Engineer: Which surface of the target does the binder cover? The target is a bacterial bAvd-like domain-containing protein, possibly just one domain of it: MRPDDQEDLPIFTAWMQFLEWLLPATEKFPKRVRFTFADRINNLALDIAEDLVEARYTRDKAAILRRVNLRLEKLRVLLRLCHRLQYLPHAGYEHAAKSINGVGRMLGGWIREQEQRPRP

The starting design is a 92-residue minibinder: SLRDEIRRAKIEATIAIIHGKLDEIEAIVEEIRANPGELERLKEQAERVYTEVFILLRKLADLLERYDPEELREVSEVADRIADVMQLVAAQ

Backbone model:
């Protein structure tokens, strides 16, 4: 593995750990919202995992990484709404926010690295 | 582009429809306050409207195709109002 490929490993590891927590957490949501909120949240999170794998094997990965950023923002909105509606307890929301912020910081660094290559 | 203009118009239209449905739910809350004996029927009616709102919110999120801070802010504000109105119904 090349040195540049090692910068994506912490992001993917953190995301997979988050998924291991998230998927059971959304199973606790009321039945009424499982096909709307839980399904959407889970699909966004799985799409991010797939994007991170794709980015690893893509030379010009800036568009993929920006797509991950957008999906993280969609998750933030949905999880905050779920917390406000009491589907997600405060400790769960706090954990999710910290996990997403951590991944977001690493992603921002990766995006900056990609942008530095084509510009002064 | 024309495709992007249509997408943005759909975002605006979907947001407007959600606000209209939330207005309808607020009106149902006023009916509950005026007719306490009809509480269960009116809450069920509000819940049916809320199901429509959740479907529209998913459609709205799917219309977000790129990182645009203004679009994200607009969707976040809609989500906040959804939560506010639903908490109002729950308080009845």
């Amino acid at each position: 593995m090349r040195p540049d490929d090692q910068e994506d490993l912490p992001i993917f590891t953190a995301w997979m750990q988050f998924l291991e927590w998230l998927l059971p957490a959304t199973e606790k949501f009321p039945k009424r919202v499982r096909f709307t909120f839980a399904d959407r949240i889970n699909n966004l999170a799985l799409d991010i995992a797939e994007d991170l794998v794709e980015a690893r094997y893509t030379r010009d990965k800036a568009a993929i990484l920006r797509r991950v950023n957008l999906r993280l923002e969609k998750l933030r909105v949905l999880l905050r709404l779920c917390h406000r509606l009491q589907y997600l307890p405060h400790a769960g929301y706090e954990h999710a926010a910290k996990s997403i912020n951590g991944v977001g910081r690493m992603l921002g660094g990766w995006i900056r690295e990609q942008e530095q290559r084509p510009r002064p | 582009s024309l495709r992007d203009e249509i997408r943005r118009a759909k975002i605006e239209a979907t947001i407007a429809i959600i606000h209209g449905k939330l207005d309808e739910i607020e009106a149902i809350v006023e009916e509950i306050r005026a007719n306490p004996g009809e509480l269960e029927r009116l809450k069920e009616q509000a819940e049916r409207v809320y199901t429509e709102v959740f479907i529209l919110l998913r459609k709205l999120a799917d219309l977000l195709e790129r990182y645009d801070p203004e679009e994200l802010r607009e969707v976040s504000e809609v989500a906040d109002r959804i939560a506010d109105v639903m908490q109002l119904v729950a308080a009845q």

Analyst: It covers a mostly helical surface where the target's basic Arg32, Arg40, Lys74, Arg80 and Arg84 lie among nonpolar residues such as Phe37, Val77, Leu78, Leu81 and Leu85. The binder meets it with helices 2 and 3 and the loop between them. All structures here are computed models, and all outcomes are predictions rather than measurements. Each step changes the parent, meaning the best design so far.

Engineer: What does Q87R do in the binder's helix 3?

Analyst: It comes out behind the starting design in the prediction. Gln87 hydrogen-bonds with the target's Arg84, including its backbone, whereas the arginine variant cannot be placed reliably. Repulsion between the two arginines is a plausible cause.

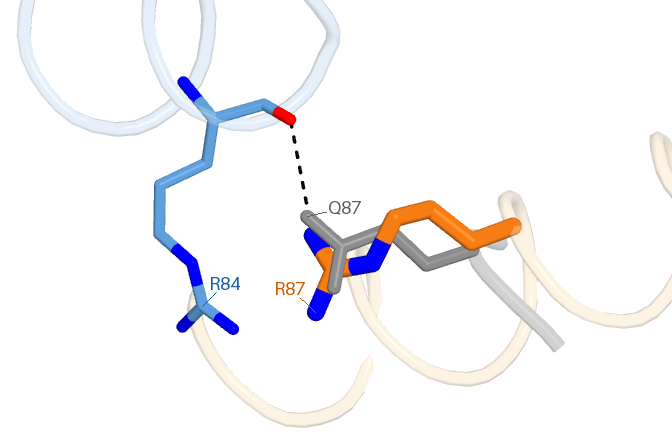
Q87R beside target Arg84, with the old side chain gray, the new one orange and the target residue blue. Here and below, any dashes link polar atoms that lie close in one sampled model; the text counts only contacts that most of the models share.

Engineer: And E65W, in the binder's loop?

Analyst: That also falls behind. Glu65 only grazes the target's Leu70, and with tryptophan the model settles on no dependable arrangement. So faint a contact explains little, though added bulk or lost negative charge could matter.

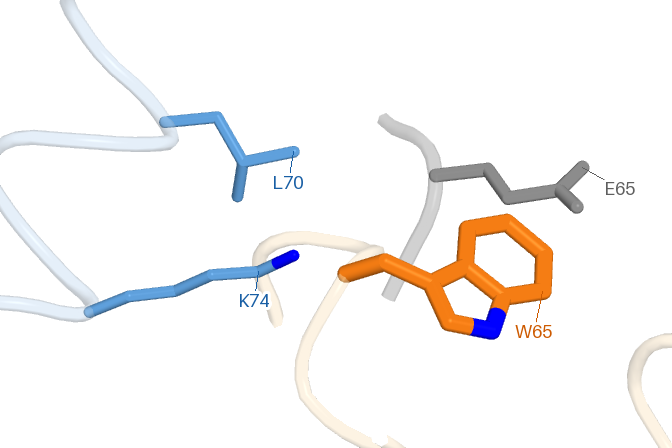
E65W with target Leu70 and Lys74.

Engineer: How does A90M fare, near the end of helix 3?

Analyst: It comes out ahead in the prediction and becomes the parent. Ala90 has no consistent contact with the target, while the longer methionine just reaches the target's Gln86. A flexible nonpolar chain may cover this edge better, but that light touch is thin evidence.

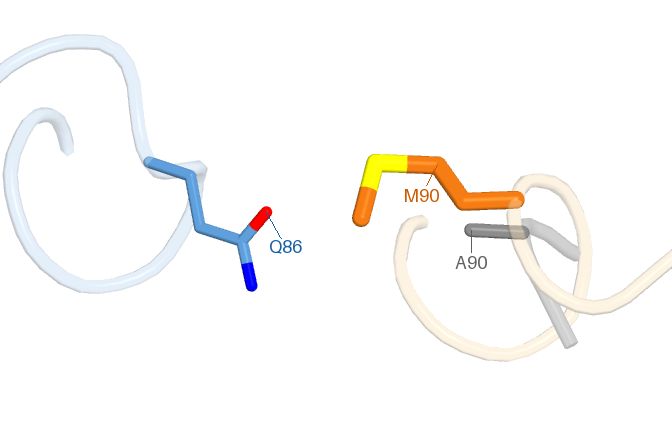
A90M next to target Gln86.

Engineer: What about R58N, in helix 2?

Analyst: The prediction puts it far ahead, and it is carried forward. Arg58 forms a salt bridge with the target's Asp39, but also lies against the target's Arg40, bringing two positive charges together. Neutral asparagine keeps that packing and hydrogen-bonds to the backbone of target Thr36. The binder's Asp80 also gains a backbone hydrogen bond with target Arg84. Relief from repulsion probably outweighs the lost salt bridge.

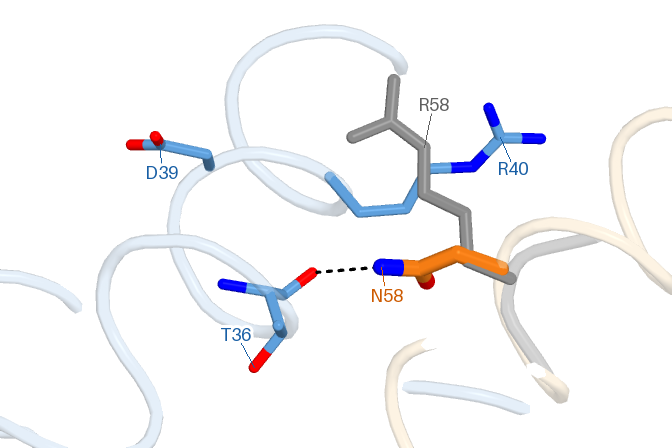
R58N among target Thr36, Asp39 and Arg40.

Engineer: Where does the loop substitution L64E land?

Analyst: Far behind the parent. Leu64 rests against the target's Lys74 and makes a backbone hydrogen bond to it, while the glutamate variant has no trustworthy placement. An acid might seem a natural partner for lysine, but lysine also has a long hydrocarbon stem, which leucine may be better suited to cover.

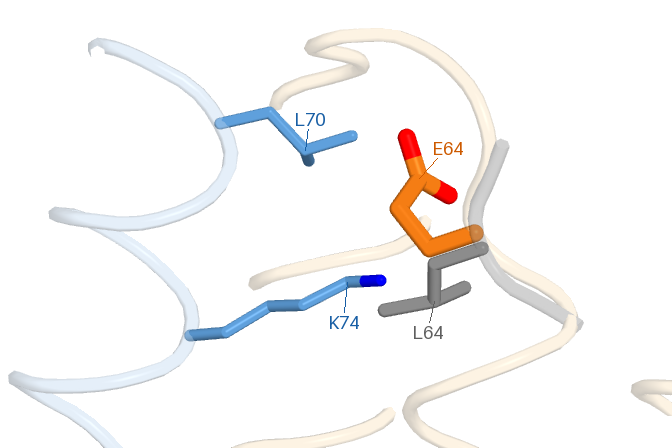
L64E with target Leu70 and Lys74.

Engineer: What happens with D84Y, in helix 3?

Analyst: This step trails by a wide margin in the prediction. The binder's Asp84 forms a salt bridge with the target's Arg84, which tyrosine merely brushes. That arginine also loses a hydrogen bond from binder Gln87 and its backbone hydrogen bond with binder Asp80. The acid appears to support a whole polar network.

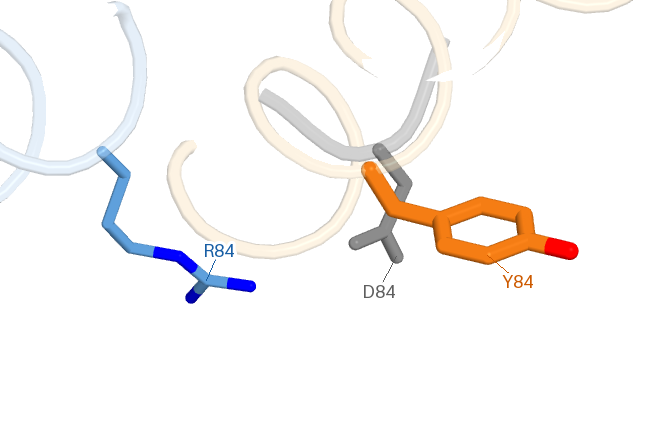
D84Y beside target Arg84.

Engineer: And A79G, in the same helix?

Analyst: It comes out far behind. Ala79 lightly touches the target's Val77 and Leu81, and glycine keeps only the touch on Leu81. Farther off, binder Phe54 loses its packing with target Val33, and binder Asn58 loses its hold on target Thr36 and Arg40. Glycine makes helices less stable, so it may unsettle how the binder sits.

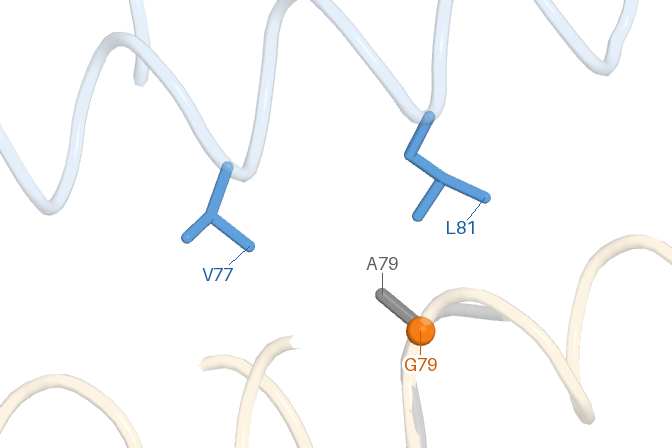
A79G with target Val77 and Leu81.

Engineer: How does L72V compare, early in helix 3?

Analyst: The prediction places it behind the parent. Both leucine and valine lie against the target's Glu73, so the contacts don't explain the difference. Valine's shorter reach or lower preference for helices might contribute.

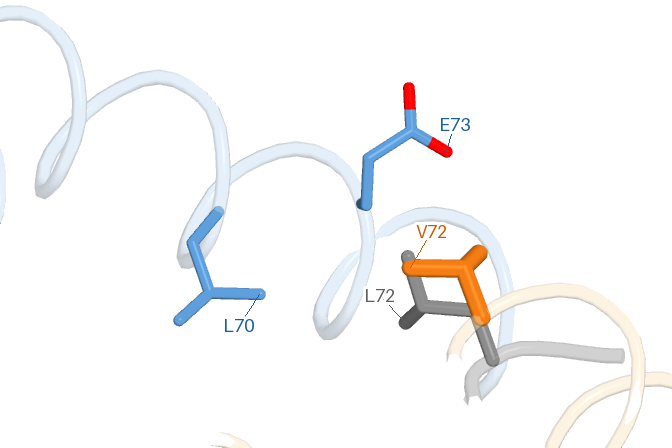
L72V near target Leu70 and Glu73.

Engineer: Back at binder position 84, what does D84I give?

Analyst: A design well behind the parent, by a large predicted margin. Isoleucine trades the salt bridge with target Arg84 for a glancing contact. The same hydrogen bonds from binder Asp80 and Gln87 disappear as with tyrosine, and binder Phe54 comes off target Val33. Since an aromatic and an aliphatic replacement both lose, the missing carboxylate is the likely common cause.

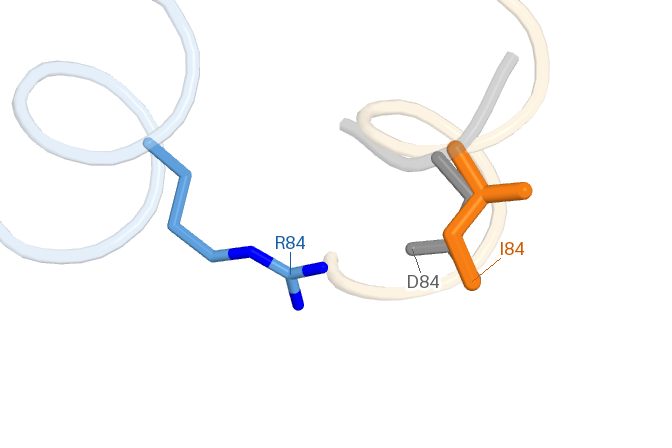
D84I beside target Arg84.

Engineer: What about E47Y, in helix 2?

Analyst: It moves ahead in the prediction, joining R58N+A90M in the parent. Glu47 hardly meets the target's Arg32, whereas tyrosine lies against it, and an aromatic ring is generally a good partner for arginine. The binder's Tyr50 gains packing with target Phe37 and a hydrogen bond to target Tyr87. Binder Phe54 shifts from target Val33 and Leu85 onto Thr36, whose backbone loses its bond to binder Asn58. The benefit may come from this wider rearrangement as well as the new ring.

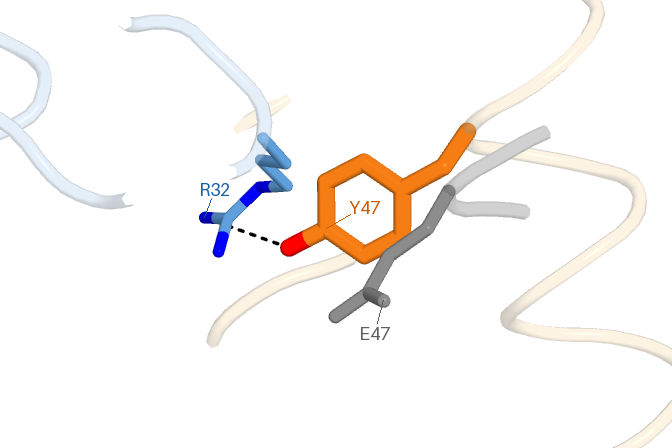
E47Y next to target Arg32.

Engineer: How does M90R do, at the end of helix 3?

Analyst: It drops behind, so methionine stays. In this parent, Met90 sits against the target's Leu85. Arginine instead packs with and hydrogen-bonds to target Gln86, while the binder's Tyr50 and Met86 also lose their packing with Leu85. The new polar contact apparently cannot repay the loss of nonpolar cover.

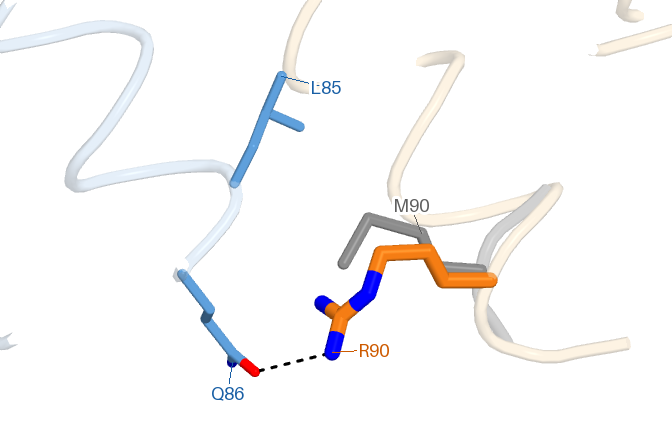
M90R with target Leu85 and Gln86.

Engineer: And V75I, also in helix 3?

Analyst: The two designs come out about level, and the parent keeps valine. Isoleucine turns a faint contact with the target's Val77 into real packing, but binder Met86 loses its packing with target Leu85. The gain and loss may cancel.

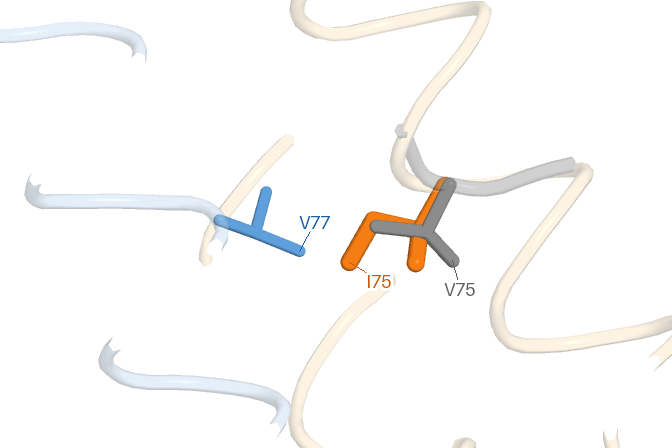
V75I beside target Val77.

Engineer: What does A83G do, farther along that helix?

Analyst: It ends up behind in the prediction. Ala83 fits against the target's Arg84, while glycine only skims that residue and the target's Leu81 and Leu85. Removing the methyl group probably costs both a close fit and some helix stability.

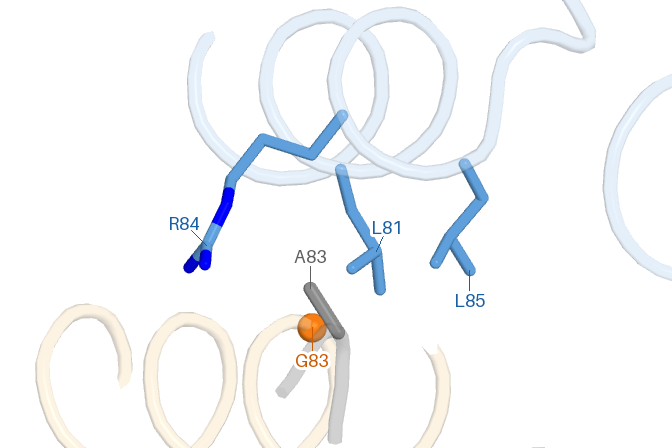
A83G among target Leu81, Arg84 and Leu85.

Engineer: And M86E, about a turn later?

Analyst: That substitution falls far behind. Met86 lies against the target's Leu85, and the glutamate variant yields no reliable model of the complex. A charged group is costly to withdraw from water, which may make it a poor fit beside this leucine.

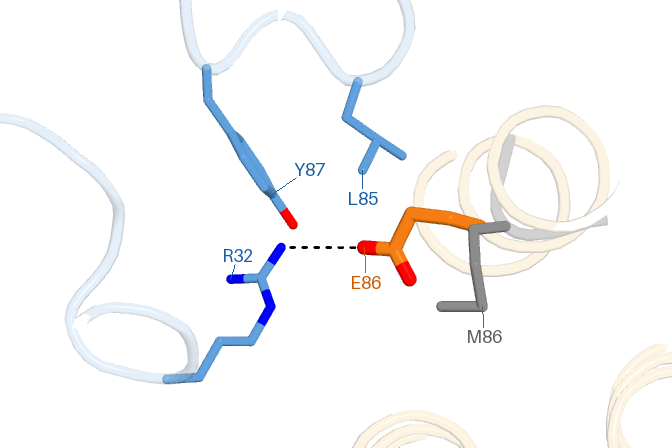
M86E with target Arg32, Leu85 and Tyr87.

Engineer: Where does A61L rank, late in helix 2?

Analyst: Ahead in the prediction, making it the new parent. Ala61 offers a backbone hydrogen bond to the target's Lys74. Leucine preserves it and adds packing against both that lysine and the target's Leu78, so it seems to fill nonpolar space that alanine leaves open.

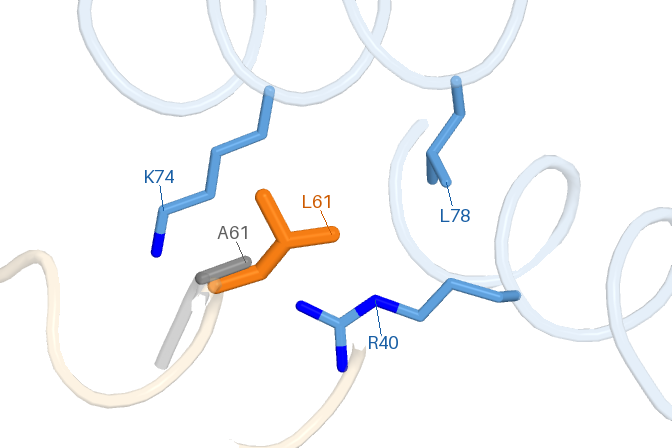
A61L among target Arg40, Lys74 and Leu78.

Engineer: What happens with Y50N, in helix 2?

Analyst: It is roughly even with the parent and is not carried forward. Tyr50 contacts the target's Phe37 and Leu85 and hydrogen-bonds to its Tyr87, while asparagine makes no lasting contact. Binder Phe54 moves from target Thr36 to Val33 and Leu85, and binder Ile55 takes over on Thr36. Binder Asn58 loses the hydrogen bond it makes to target Arg40 in this parent, and binder Met86 leaves target Leu85. Repacking by the neighbours may offset these losses.

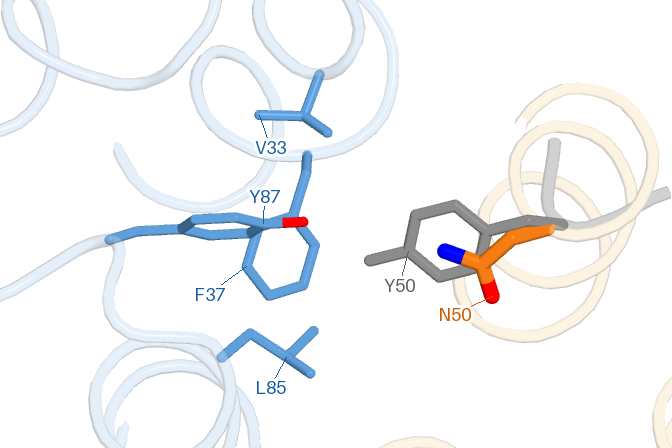
Y50N with target Val33, Phe37, Leu85 and Tyr87.

Engineer: How does A79L fare, in helix 3?

Analyst: It comes out behind in the prediction. Leucine packs against the target's Val77 and Leu81, which alanine only grazes, but packing is lost between binder Tyr50 and target Leu85, and between binder Leu61 and target Lys74. Taken with the glycine step, this suggests that alanine supports the helix while being small enough to let other contacts close.

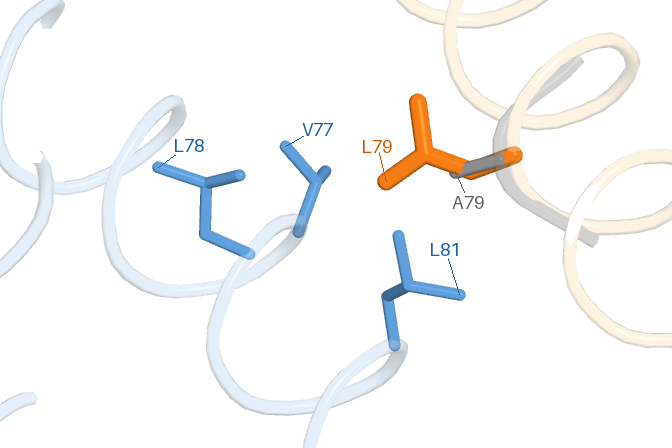
A79L near target Val77, Leu78 and Leu81.

Engineer: Which design is best overall?

Analyst: The one carrying E47Y+R58N+A61L+A90M, which comes out far ahead of the start in the prediction and has a confidently modelled interface. Its sequence is: SLRDEIRRAKIEATIAIIHGKLDEIEAIVEEIRANPGELERLKEQAYRVYTEVFILLNKLLDLLERYDPEELREVSEVADRIADVMQLVMAQ

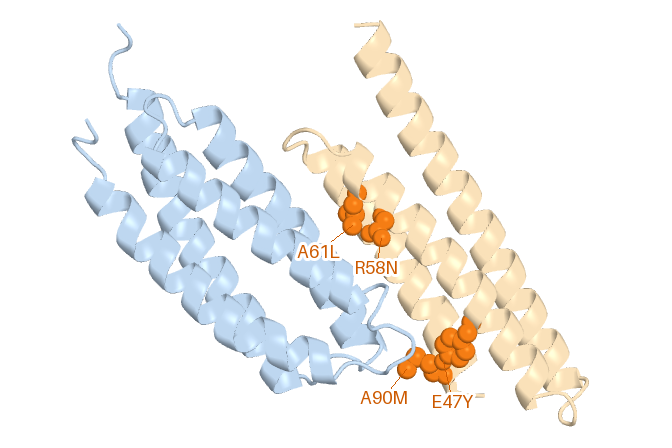
The whole final complex, with the target pale blue, the binder pale orange and the side chains that differ from the start as orange spheres.

Engineer: So what does this target want from a binder?

Analyst: The predictions favor a different partner for each basic patch. Around the target's Arg80 and Arg84, they favor a polar network of binder Asp80, Asp84 and Gln87. Beside target Arg40, they favor neutral Asn58, with binder Asp62 supplying a salt bridge and Phe54 packing alongside. Target Arg32 takes the binder's aromatic Tyr47 and acidic Glu44, while target Lys74 takes its nonpolar Leu61 and Leu64. The roles of binder Glu44, Phe54, Asp62 and Asp80 rest on modelled contacts alone, since no step changes them.

Along helix 3, the predictions favor methionines at 86 and 90 over the target's Leu85, leucine at 72, and alanines at 79 and 83. Binder positions 50 and 75 tolerate the substitutions tried. The choices to avoid, as predicted, are arginine at binder positions 58, 87 or 90, glutamate at 64 or 86, tryptophan at 65, a hydrophobic replacement for Asp84, valine at 72, glycine at 79 or 83, and extra bulk at 79.